User: The target is an HK97 gp10 family phage protein from Propionibacteriales, possibly one domain of it: MLMAPLFKGRADRKVPPLVPIPPIAELPPARMQASARYLGTLDSAGQKVVGRSLSAKSSARLSLSDEALDVVRIAGSFRIPTTGLRGARTGDSFGGKPVRDLLTVRWAHEGHEWETGFRMEAARSVRDAAKAQLGSSPRTKIQPDVGAWVRTIAKLARSNEGAQ

The starting design is a nanobody: EVQLVESGGGLVQAGGSLRLFCAASGFTFSTYLMAWLRQAPGKRREWVAMIDFFGDTYYADSVKDRFTISRDNAKNTVSLQMNSLKPEDTAIYFCAASRYAGVRKVFDFDHWGQGTQVTVSS

How does it sit on the target?

Reply: It makes contact through CDR2 and CDR3. With each chain numbered sequentially, the binder's Phe53, Phe54, Asp56 and Tyr58 lie along a target helix carrying Val150, Arg151 and Arg158. In CDR3, Arg99, Tyr100, Ala101 and Asp108 meet the target's strands, while Arg104 reaches the end of the helix. Every structure and every effect on binding here comes from computation, and none has been measured.

User: What does A101R do?

Reply: Predicted affinity falls sharply. The binder's Ala101 forms a backbone-to-backbone hydrogen bond with the target's Ala88, and the arginine variant cannot be placed reliably. Arginine has the same backbone groups, so the likely trouble is a long side chain where the two chains run close together.

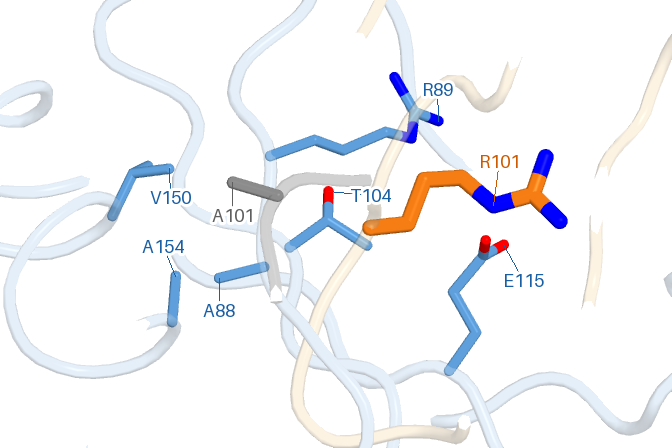
A101R laid onto the earlier pose, with the old side chain gray, the new one orange, and target residues including Ala88, Val150 and Ala154 blue. Each close-up shows one of several predicted models, with close polar atoms joined by dashes; the text counts only contacts that most of the models share.

User: And V106Q, further along CDR3?

Reply: The predicted effect is strongly negative. Val106 has no stable contact with the target, and the variant's pose is uncertain, so contacts do not explain this. Valine may support the loop's shape in a way that polar glutamine cannot.

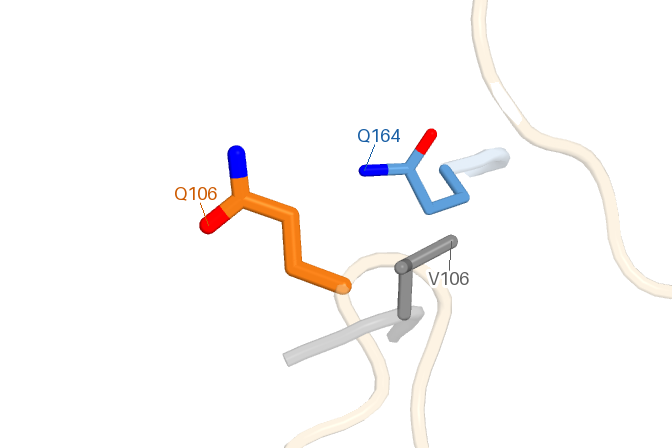
V106Q laid onto the earlier pose, with the target's Gln164.

User: How does Y100N fare?

Reply: The modelled interface deteriorates badly. The binder's Tyr100 rests against the target's Gly87, Ala88, Arg89, Thr104, Arg106 and Glu115, and hydrogen-bonds to that glutamate. No dependable pose emerges with asparagine, which can form hydrogen bonds but is probably too small to cover the strand surface as the ring does.

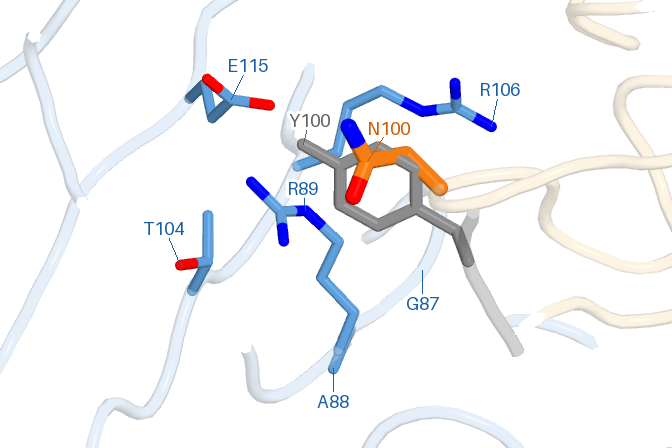
Y100N laid onto the earlier pose, with target residues including Arg89, Arg106 and Glu115.

User: What about R104A?

Reply: Computed binding goes down. The binder's Arg104 hydrogen-bonds to the backbone of the target's Ala157 and Asn160 and lies against Glu161. The variant's placement is unsure, but losing that reach plausibly costs more than is gained by removing a positive charge near the target's Arg86.

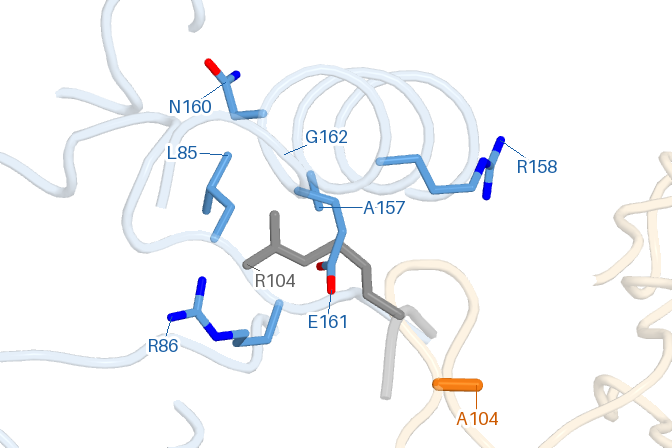
R104A, with target residues including Arg86, Ala157, Asn160 and Glu161.

User: What happens with F54Y in CDR2?

Reply: Predicted affinity falls steeply. The binder's Phe54 sits against Gly147, Val150 and Arg151 on the target helix, and with tyrosine the prediction settles on no clear arrangement. The only addition is a hydroxyl, which suggests that this spot has little room or no partner for a polar group.

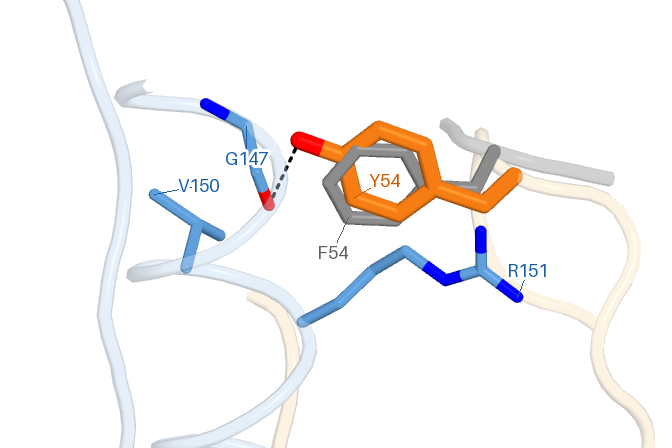
F54Y, with the target's Gly147, Val150 and Arg151.

User: And Y32H in CDR1?

Reply: Predicted affinity rises, and this variant becomes the running best, so Y32H is carried forward. Neither tyrosine nor histidine holds a steady contact with the target, leaving the gain unexplained by contacts. The smaller ring might help the neighbouring binder loops settle.

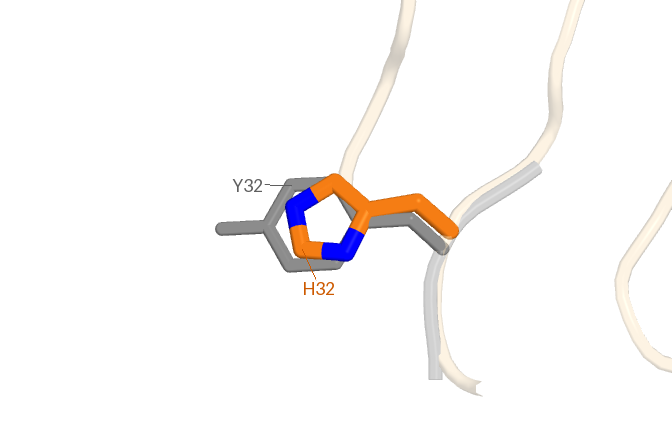
Y32H, with no target residue close enough to be drawn.

User: On that background, what does A101H do?

Reply: Computed binding drops far below the running best. The variant has no trustworthy pose in which to check the backbone bond to the target's Ala88. Histidine and arginine differ in shape and usual charge, but both are much larger than alanine, which points to limited space.

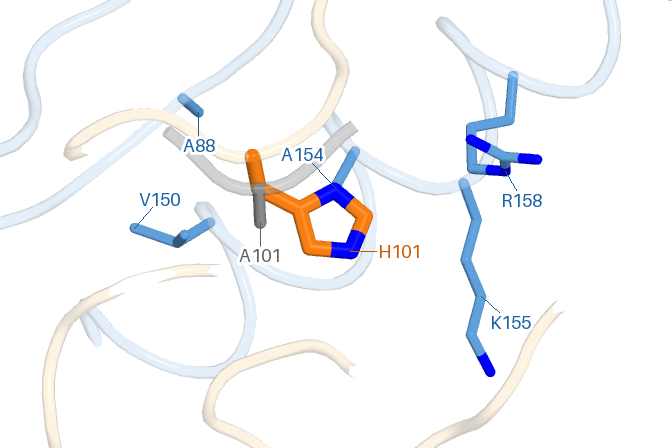
A101H laid onto the earlier pose, with target residues including Ala88, Ala154 and Arg158.

User: How about D56T?

Reply: It has a large negative predicted effect. The binder's Asp56 forms a salt bridge with the target's Arg151. Threonine is polar but neutral, so it cannot replace that charge pairing, which may be why the variant lacks a well-defined pose.

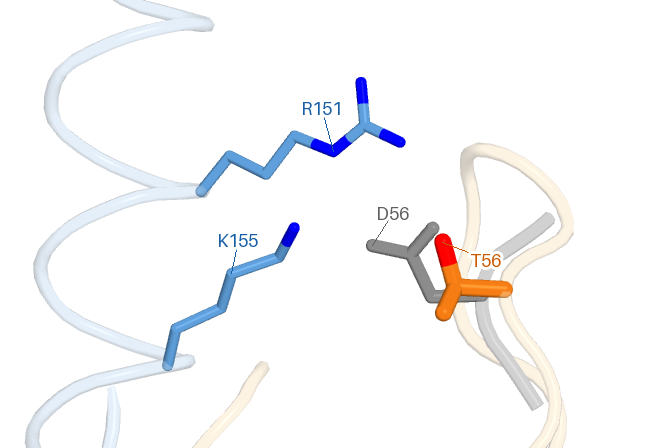
D56T laid onto the earlier pose, with the target's Arg151 and Lys155.

User: What comes of R99W?

Reply: The modelled interface deteriorates severely. The binder's Arg99 makes a salt bridge with the target's Glu115, despite lying near the positive Arg89. Tryptophan removes the charge and adds a broad, rigid ring. Either could matter, and the variant's geometry is too uncertain to separate them.

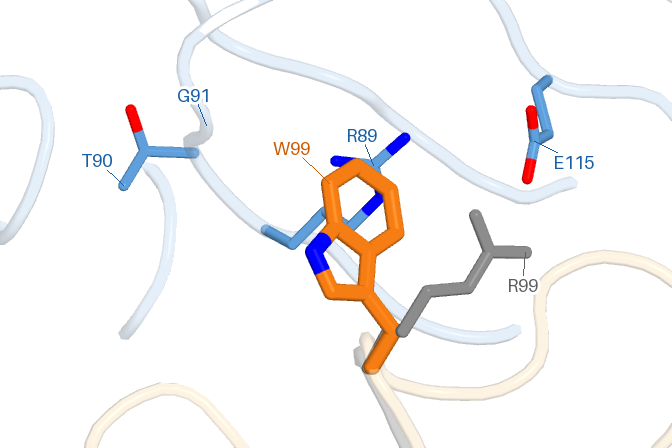
R99W laid onto the earlier pose, with target residues including Arg89 and Glu115.

User: And D108S?

Reply: Predicted affinity falls a long way. The binder's Asp108 pairs with the target's Arg106 while sitting close to the negative Glu113. Serine leaves the pose unresolved. It should ease any repulsion from the glutamate, but the salt bridge appears to be worth much more.

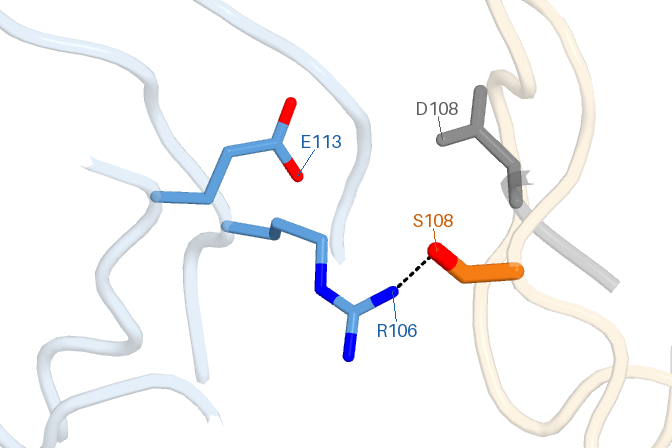
D108S, with the target's Arg106 and Glu113.

User: What is the effect of Y58L?

Reply: Computed binding goes down sharply. In the running best, the binder's Tyr58 lies against the target's Arg158, whereas the leucine variant finds no convincing placement. A flat aromatic ring is a good partner for arginine, and branched, aliphatic leucine probably cannot offer the same surface.

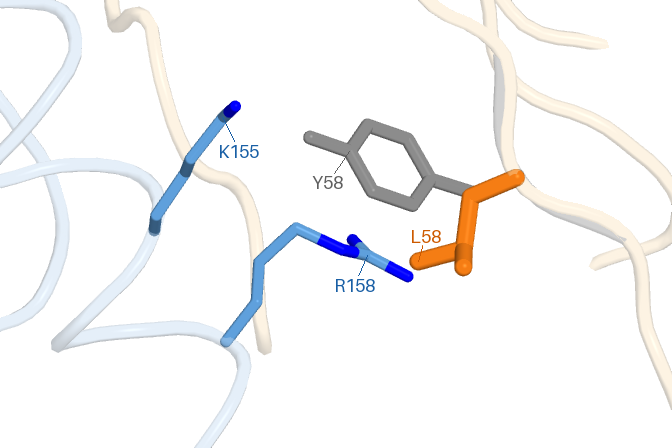
Y58L laid onto the earlier pose, with the target's Lys155 and Arg158.

User: How does D56S compare with the running best?

Reply: The predicted effect is heavily negative. Serine cannot make the salt bridge to the target's Arg151, and the complex is poorly defined. Since serine is unbranched, threonine's branching is unlikely to be the whole reason for the earlier loss. The missing charge fits both results.

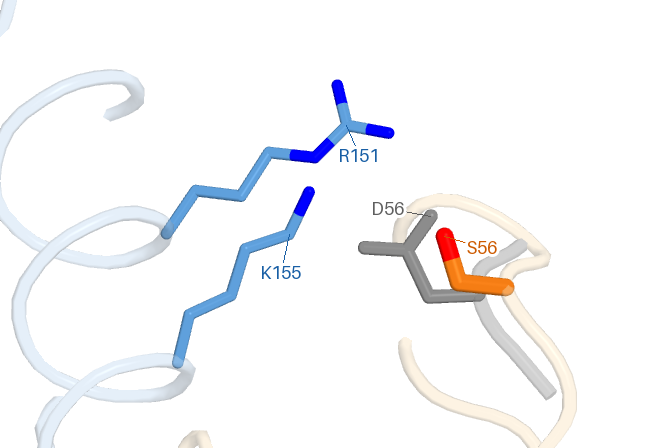
D56S laid onto the earlier pose, with the target's Arg151 and Lys155.

User: What does F54E give?

Reply: A large fall in predicted affinity. The ring that covers the target's Gly147, Val150 and Arg151 is gone, and no reliable pose shows glutamate pairing with that arginine. Together with the tyrosine result, this suggests that the patch prefers a nonpolar partner despite the nearby charge.

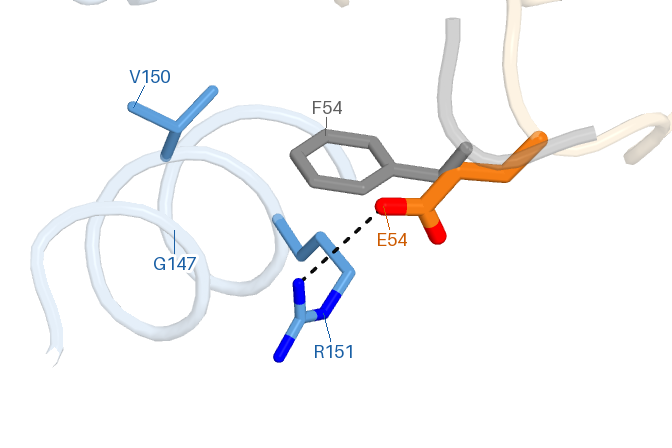
F54E, with the target's Gly147, Val150 and Arg151.

User: What about F107G in CDR3?

Reply: The modelled interface improves, and F107G joins Y32H in the running best. Position 107 has no persistent target contact before or after, but the binder's Arg104 gains a hydrogen bond to the backbone of the target's Arg158. Replacing a bulky ring with flexible glycine may let the loop adjust against the helix.

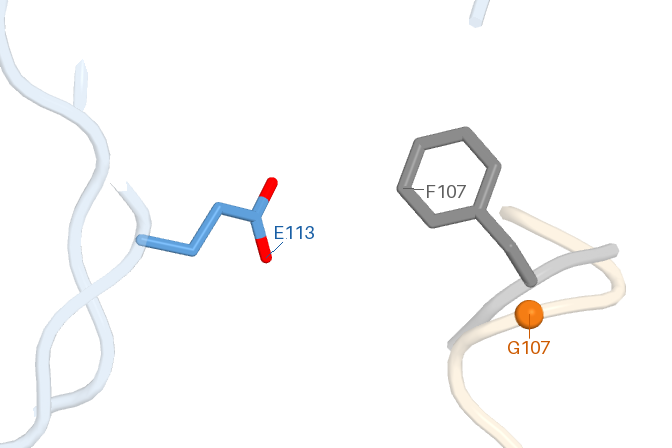
F107G, with the target's Glu113.

User: And G102K?

Reply: Computed binding goes down steeply. The binder's Gly102 only grazes the target's Arg86, Gly87, Ala154, Ala157 and Arg158, between strand and helix. The lysine variant cannot be positioned with confidence. Its long, positive side chain would probably be crowded there and repelled by the arginines, so light contact need not mean spare room.

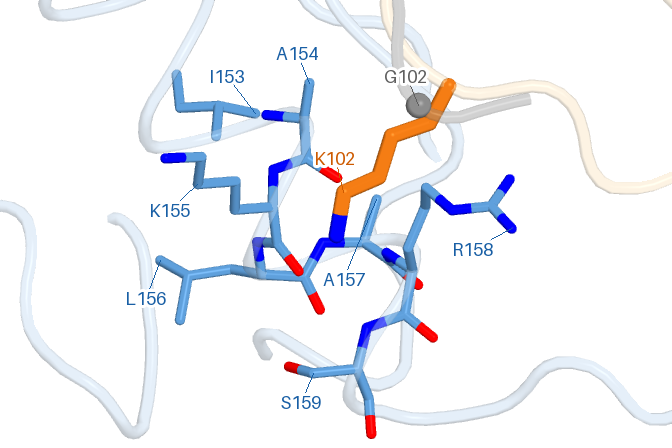
G102K laid onto the earlier pose, with target residues including Ala154, Ala157 and Arg158.

User: How does R99T turn out?

Reply: Predicted affinity falls. The binder's Thr99 forms a hydrogen bond with the target's Arg89, where there were like charges before, but the salt bridge to Glu115 is lost. The trade seems unfavorable, and since tryptophan also removes that charge, the bridge is a plausible common cause.

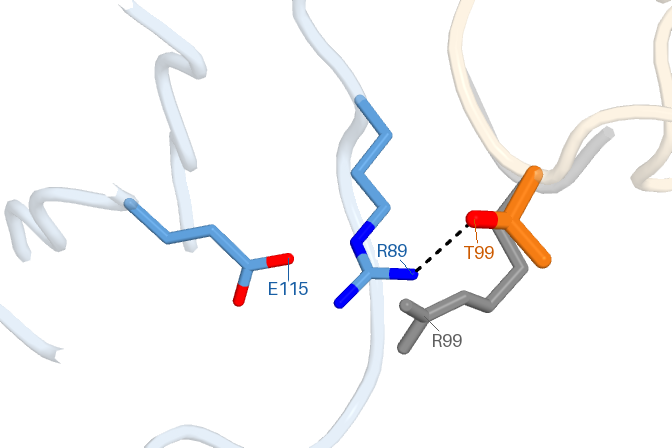
R99T, with the target's Arg89 and Glu115.

User: What happens with D56G?

Reply: The modelled interface deteriorates greatly. Glycine offers no side chain to the target's Arg151, and the variant's pose is doubtful. Added flexibility could contribute, but threonine, serine and glycine all lack the negative charge, which remains the simplest explanation.

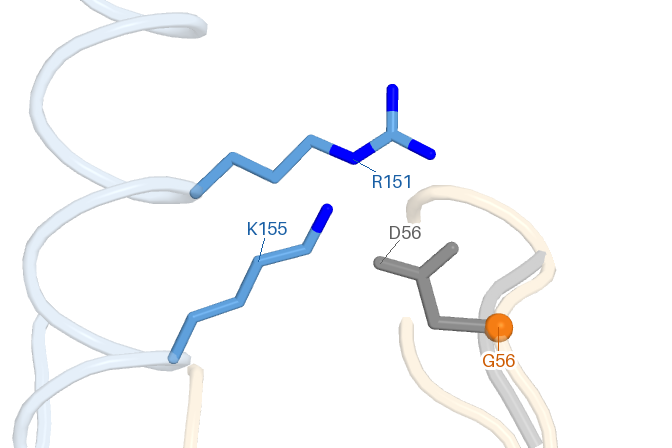
D56G laid onto the earlier pose, with the target's Arg151 and Lys155.

User: Which design is best overall?

Reply: The one carrying Y32H and F107G: EVQLVESGGGLVQAGGSLRLFCAASGFTFSTHLMAWLRQAPGKRREWVAMIDFFGDTYYADSVKDRFTISRDNAKNTVSLQMNSLKPEDTAIYFCAASRYAGVRKVGDFDHWGQGTQVTVSS

Its computed binding is far better than the start's, and its interface is predicted with moderate confidence. Neither edited residue touches the target steadily, so both probably act indirectly. The original salt bridges remain, and the binder's Lys105 now forms another with the target's Glu113. The binder's Tyr100 also hydrogen-bonds to the target's Arg89, and its Val103 backbone to Arg158.

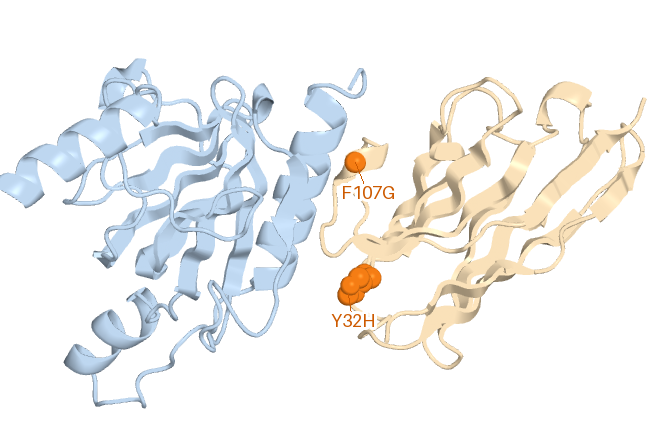
The whole final complex, with the target pale blue, the binder pale orange, and the Y32H and F107G sites as orange spheres.

User: So what does this target want from a binder?

Reply: The predictions favor aromatic side chains across its helix and strands: the binder's Phe53 and Phe54 around the target's Val150, Tyr58 against Arg158, and Tyr100 over the strand surface, though no variant probes Phe53. They also favor matched charges, with the binder's Asp56, Asp108 and Arg99 facing the target's Arg151, Arg106 and Glu115, respectively, and a long hydrogen-bond donor, Arg104, reaching the backbone at the helix's end.

They argue against bulk at binder positions 101 and 102, polar groups at 54, losing the rings at 58 and 100, neutralizing those salt bridges, and glutamine in place of Val106. The favored design keeps the contacting residues intact and has smaller ones away from direct contact, with histidine at 32 and glycine at 107.